# Recognising a loop-rich surface on an ErfK/YbiS/YcfS/YnhG family protein

A surface built largely from loops poses an awkward chemical problem. Its exposed backbone groups need partners when water is displaced, while its aromatic and charged side chains need quite different neighbours. Here an 84-residue helical minibinder faces such a site on an ErfK/YbiS/YcfS/YnhG family protein from Verrucomicrobiota, possibly a single domain of it.

Target sequence: MHIRVHVPSQTLDLLDDAGETIRCYAISTSRHGLGTEPGSFKTPTGRFRIVEKIGDGAPPGEIFVSRVPTGKIGQEGDDHDHVQTRILWLDGLDDDNKNTHDRYIYIHGTNAESRLGIPASFGCVRMNNLDVIDLYDRVPAGTTVEIQP

Starting binder: QNFDNYSPDEIISMLEQAVDAEAVKEVDQLLDKINNGKLTPEQAKKEFEKLYEKLIKKTNDPKEVKKIIDFLEKQFKKVMEERQ

Structure prediction before any mutation:
Amino acid sequence: MHIRVHVPSQTLDLLDDAGETIRCYAISTSRHGLGTEPGSFKTPTGRFRIVEKIGDGAPPGEIFVSRVPTGKIGQEGDDHDHVQTRILWLDGLDDDNKNTHDRYIYIHGTNAESRLGIPASFGCVRMNNLDVIDLYDRVPAGTTVEIQP
Amino acid sequence: QNFDNYSPDEIISMLEQAVDAEAVKEVDQLLDKINNGKLTPEQAKKEFEKLYEKLIKKTNDPKEVKKIIDFLEKQFKKVMEERQ
């Protein structure tokens, strides 16, 4: 299993071990572009690993704060951006992105589905809430991720 | 207390909740200027001071706004230092 994020198309592919696409999801990366500088609000590129999965059993739309579920569900029609549903916490495998875990860069769910397919985040990779559950249920911790410019 | 445990997306969401969506646009514009090398460190400091004074007038939670702006300024100082 391998995850490939393609920034120009704002897509995330789940690949099997033979490199064949199992799923393709619409996503959103940073509106400020690509980079690894601490505090830059950019999405990092290169190779990563999912080091922790958070949100087992959370209902679709449950809001998290600092990786803790709040018990609150994002309201229907609310376009406010939250960290919701599931968190796949990334860390870097390349020399220039090893700070990714300490930058708190996630793949996570969002209610703001109208912004998927365009760069709208502040560093994280956003997915709609049902798609992030599907991805979360398919991949173990340790799954590799590549974010391609 | 300390925003070091929050994702960058969460910090911006907290700003939007403490003030409004226009505050987020102003931060975006400031970050764009910094990322494009348009500001010296002294100019960036003055821009954060102007931003803080504007946002404090609009918010019902000035302590939260101060914490967020101080954190953002600290983060942007890191960006400017690494670009040398």

All structures and outcomes below are computational predictions, untested by experiment.

The binder's N-terminal loop lies along target V65, S66, Y104 and Y106, and helix 1 reaches target F122 and H80. Helices 2 and 4 border target F41. Mutations always refer to the binder, and each variant is compared with the parent sequence, the best design up to that point.

## The N-terminal loop and its neighbours

S7A is expected to give a stronger binder and enters the parent sequence. The serine rests against target Y104 and Y106 with no hydrogen bond to the target, and alanine keeps the Y106 contact. Removing a hydroxyl from this aromatic surface may spare the cost of dehydrating it, although the contacts themselves show no gain.

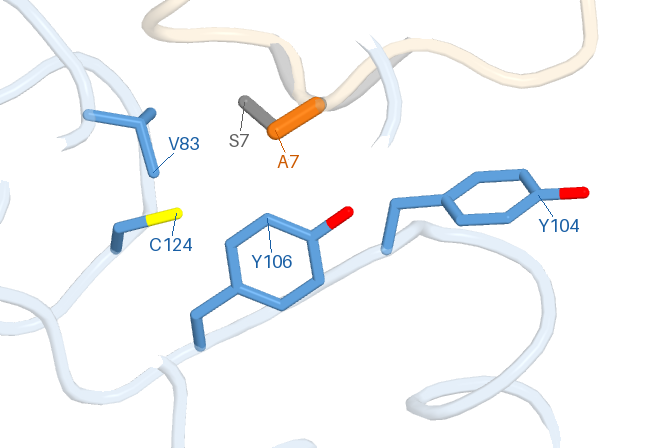
S7A beside target Y104 and Y106, with the old side chain gray, the new one orange and target residues blue. Only one of the repeated predictions is pictured each time, with dashes for its possible hydrogen bonds; the text counts only contacts that most of the models share.

With A7K and D28N together, the modelled interaction gets much weaker, and the binder cannot be placed reliably. Lysine puts a long, charged chain where alanine meets target Y106. Asparagine removes the charge that D28, in helix 2, pairs with target R31. Either could be responsible.

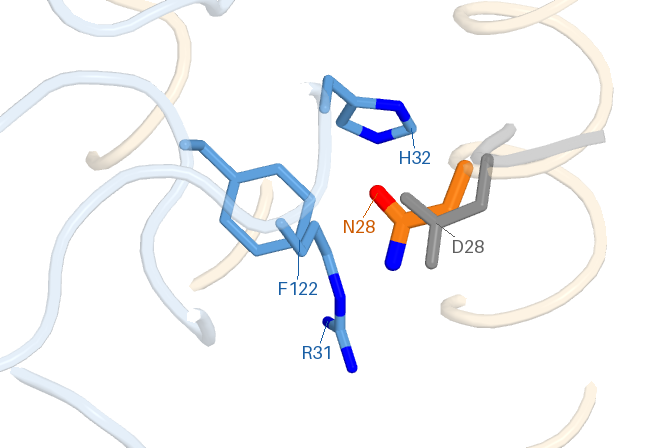
D28N near target R31, H32 and F122, with the variant laid onto the earlier design's pose.

E10D with D28N is also expected to be a far weaker binder. In helix 1, the shorter D10 still hydrogen-bonds to the backbone of target S66 but no longer reaches V83. N28 keeps the hydrogen bond to target H32 and forfeits the R31 salt bridge. Both substitutions look conservative, yet each removes a contact.

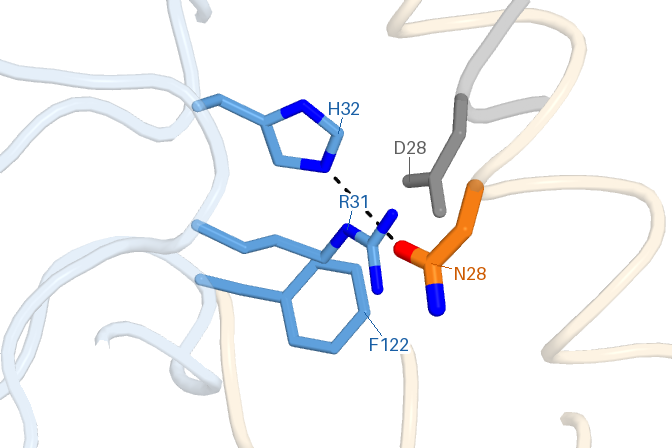
D28N with target R31, H32 and F122.

Combining E10K with E16M weakens the modelled interaction greatly and leaves its geometry uncertain. Lysine cannot accept a hydrogen bond from the target S66 backbone as glutamate can, and methionine removes an acid beside target H80. Losing two acids at once obscures which matters more.

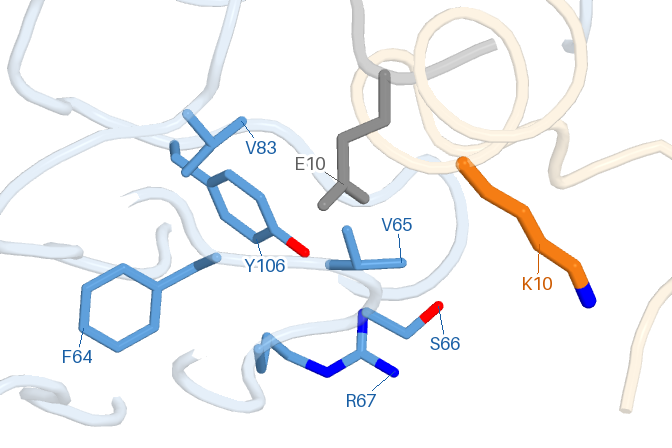
E10K among target V65, S66, R67 and V83.

## Helices 1 and 4 against the target loops

The variant carrying Q17G and V79L is expected to be a stronger binder and becomes the parent sequence. Position 17, in helix 1, only grazes the target before and after. In helix 4, valine contacts target G39 and S40, whereas the longer leucine spans E37 and S40. Binder S13 also gains hydrogen bonds to target H80. Better coverage of the loops is a plausible cause, but neither mutation is tested alone.

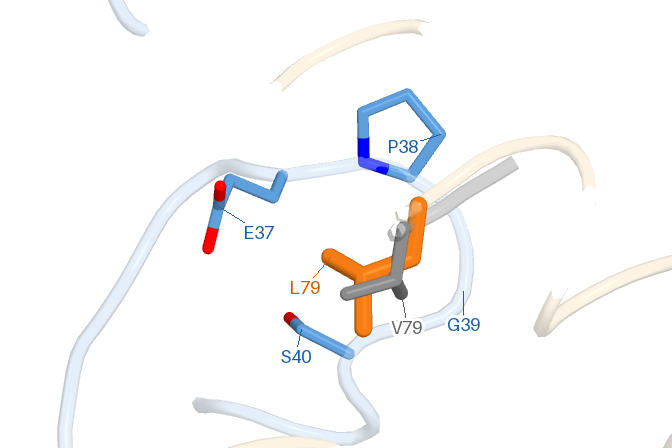
V79L against target E37, P38, G39 and S40.

D9E alone makes the modelled interaction much weaker. Aspartate in helix 1 accepts hydrogen bonds from the backbone of target F122, G123 and C124 and forms a salt bridge with R126. Glutamate keeps the backbone bonds and adds one to target S121, but loses the salt bridge, while binder S13 loses its bonds to H80. The extra methylene may force the helix to sit slightly differently.

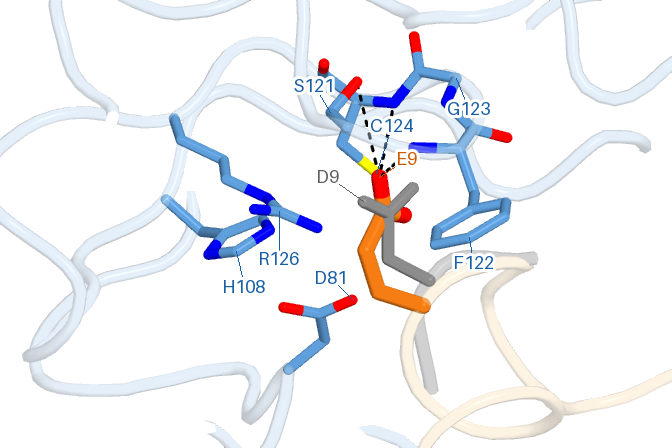
D9E with target S121, F122, G123, C124 and R126.

Pairing D9E with S13M again yields a far weaker predicted binder. Here E9 does reach target R126, so that salt bridge is not enough to rescue the pair. Further along helix 1, methionine trades the serine's hydrogen bonds to target H80, H82 and the D81 backbone for simple contact with H82.

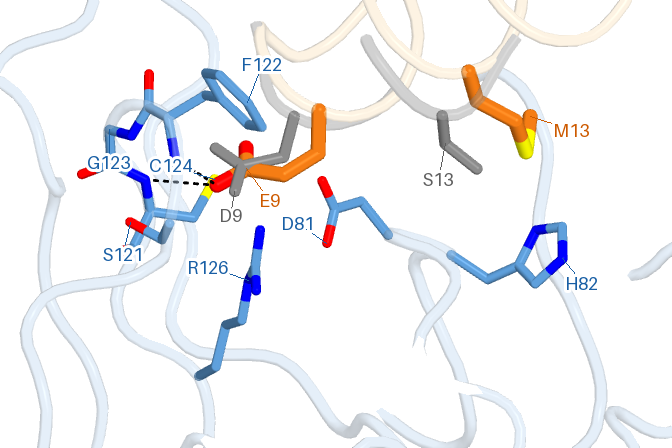
D9E and S13M near target D81, H82, F122 and R126.

For S13I with D28E, the modelled interaction weakens sharply. Isoleucine lies against target D81 and H82 without the serine's hydrogen bonds. E28 retains both the salt bridge to target R31 and the bond to H32, although elsewhere in helix 2, V24 and N35 lose contacts. Either mutation could therefore be costly.

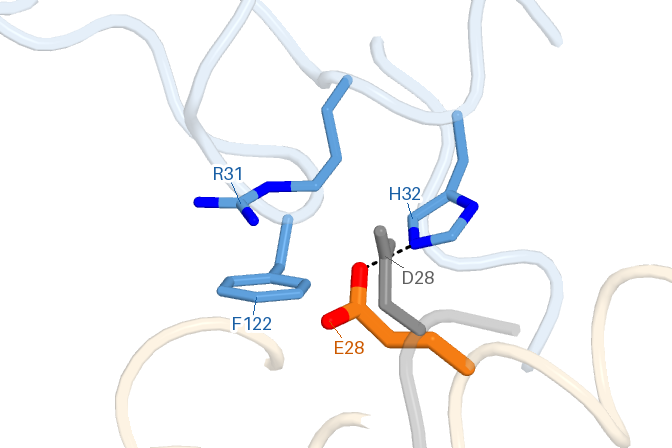
D28E beside target R31, H32 and F122.

D9F with E82Y is expected to be a weaker binder. Phenylalanine contacts target V83 and F122 but gives up the aspartate's backbone bonds and salt bridge. In helix 4, tyrosine adds target E37 to the existing P38 contact. The penalty is smaller than for D9E, which the contacts do not readily explain. New nonpolar packing may offer partial compensation.

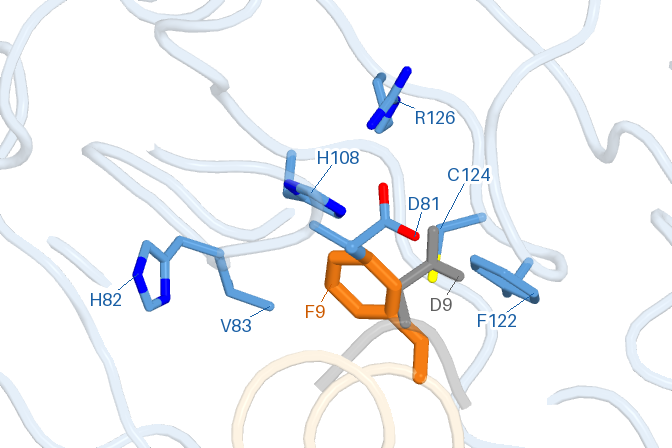
D9F among target V83, F122, C124 and R126.

When Y6T and P8H are introduced together, the modelled interaction gets far weaker and no dependable arrangement emerges. Threonine lacks the ring that covers target V65 and S66. Histidine replaces a compact, rigid proline at the start of helix 1, beside target F41 and F122. Lost packing and crowding are both possible causes.

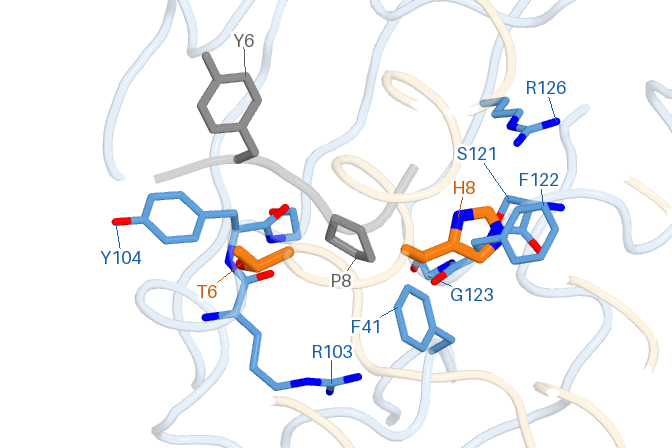
P8H and Y6T, with the variant laid onto the earlier design's pose and target F41, Y104 and F122 drawn.

## The histidine loop and the periphery

S13M on its own is expected to be a much weaker binder. Methionine touches target H82 but replaces none of the serine's hydrogen bonds to H80, D81 and H82. This mutation is thus sufficient for a large loss without D9E, and suggests that the loop suits a small polar partner.

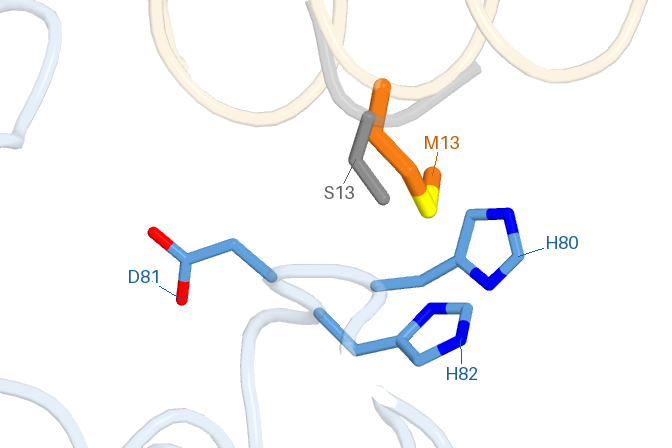
S13M facing target H80, D81 and H82.

S13R with D32L greatly weakens the modelled interaction, and the binder adopts a different position. Arginine abandons the histidine loop for target F41 and the Y104 backbone. In helix 2, residue 32 moves from the fringe of target H32 to V68. Arginine may be too large for the serine's place, though the leucine could also drive the shift.

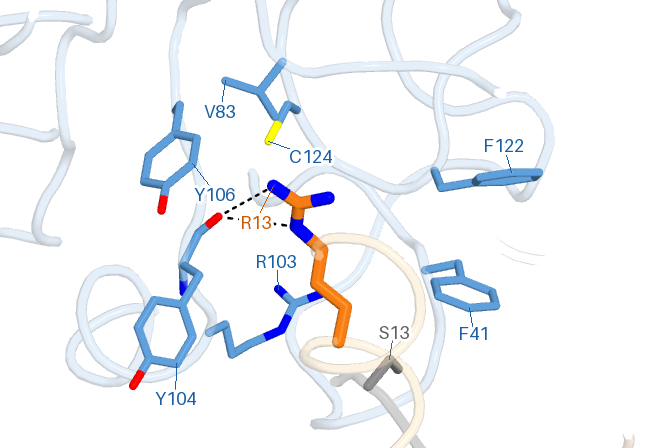
S13R near target F41 and Y104, with the old binder laid onto the new pose.

K58E gives a weaker predicted binder. Neither side chain at this helix 3 position makes a lasting contact with the target, and binder V24 loses its contact with target F122. The charge reversal may act indirectly, but the contacts offer no clear explanation.

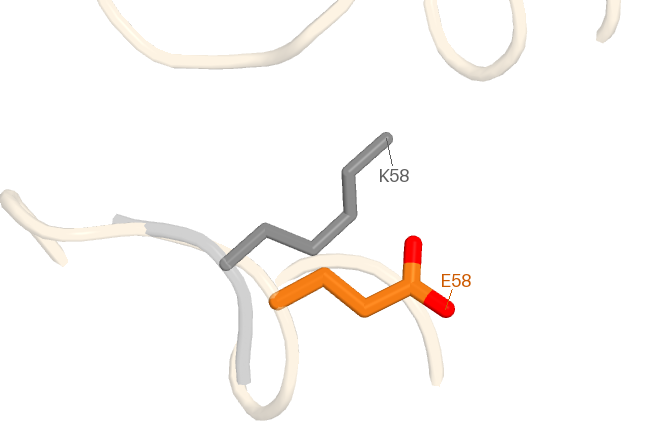
K58E, with no target residue close enough to be drawn.

With E10V and E16S, the modelled interaction is much weaker and the binder's placement becomes unreliable. Valine has no side-chain acceptor for the target S66 backbone, and serine offers less reach toward H80. Every variant altering E10 fares badly, although each carries a second mutation.

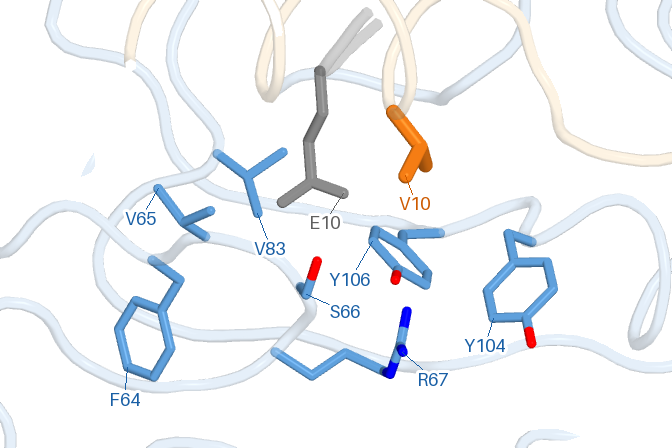
E10V near target V65, S66, R67 and V83.

## The surface around target F41 and F122

V24F with E82R leaves the modelled interaction essentially unchanged, and the parent sequence is retained. In helix 2, phenylalanine contacts target F122 as valine does. R82 adds a hydrogen bond to the target P38 backbone, while binder P8, S13 and R83 each lose a contact. These positions may be tolerant, or the effects may cancel.

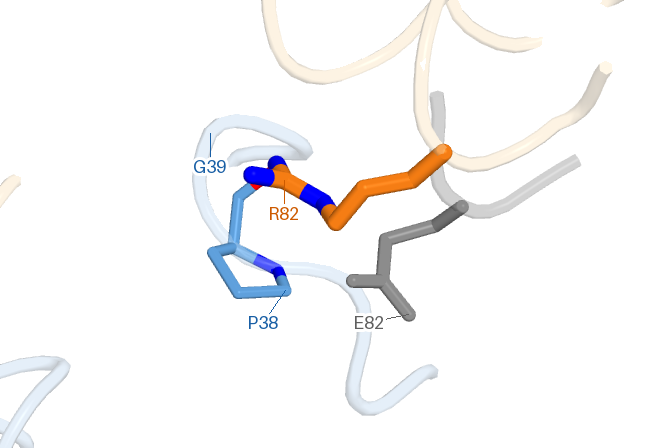
E82R beside target P38 and G39.

A7L with L31W is expected to be a far weaker binder, and its position on the target is unresolved. Both mutations add bulk at occupied sites: A7 meets target Y104 and Y106, and L31, in helix 2, meets H32, F41 and F122. Crowding at either would fit the result.

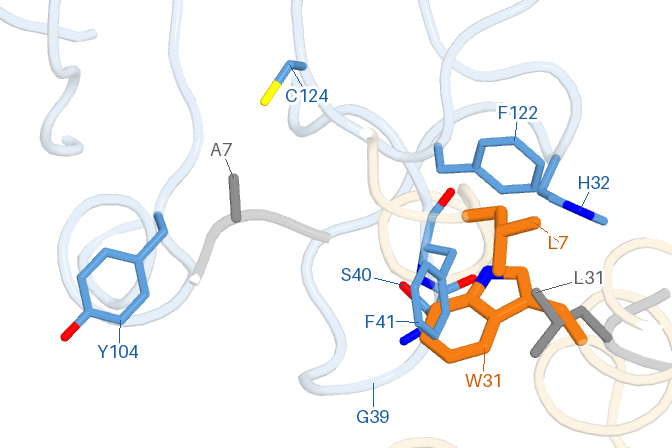
L31W and A7L near target H32, F41, Y104 and F122, with the variant laid onto the earlier design's pose.

With I12M and L31I, the modelled interaction gets stronger, and both mutations are carried forward. M12, in helix 1, keeps the isoleucine's contacts with target F41 and F122, while I31 retains H32 and F41 but releases F122. Binder E16 gains a salt bridge to target R31 and binder F76 regains F41, although S13 loses its bond to H82. Reshaping two nonpolar residues at similar volume may seat the helices better, but their contributions cannot be separated.

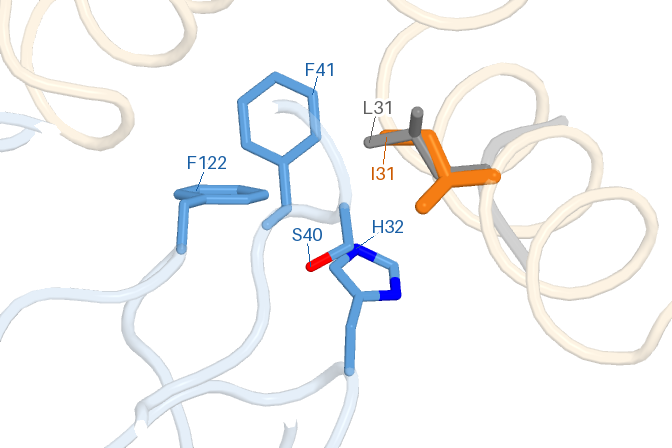
L31I against target H32, S40, F41 and F122.

## The interface as a whole

The best design combines S7A, I12M, Q17G, L31I and V79L. It is expected to be a much stronger binder than the starting design, and its interface is predicted with confidence.

Final binder: QNFDNYAPDEIMSMLEGAVDAEAVKEVDQLIDKINNGKLTPEQAKKEFEKLYEKLIKKTNDPKEVKKIIDFLEKQFKKLMEERQ

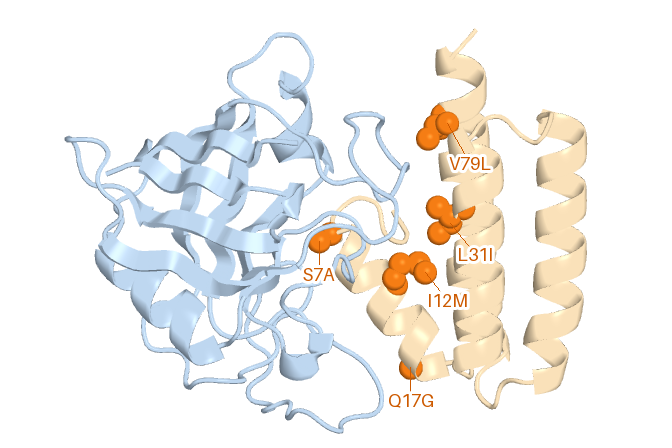
The final complex, with the target pale blue, the binder pale orange and side chains that differ from the start as orange spheres.

The predictions favor two precisely sized polar residues in helix 1: aspartate at 9, for the target F122–C124 backbone and R126, and serine at 13, for the H80–H82 loop. Single mutations support both. Paired mutations also argue, less directly, for keeping E10 at the target S66 backbone, and E16 and D28 beside target R31.

Around these, the favored packing is nonpolar and closely fitted. Alanine at 7 suits the target tyrosines, P8 and M12 cover target F41 and F122, and I31 meets F41 and H32. Y6 covers target V65 and S66, while L79 lies along the E37–S40 loop. Of these choices, only the alanine is tested in isolation.

The changes to avoid are lengthening D9 and replacing S13 with a larger side chain. Added bulk at 7, 8 or 31 and loss of the interface acids are also suspect. Even away from the target, as K58E shows, a charge reversal can weaken predicted binding.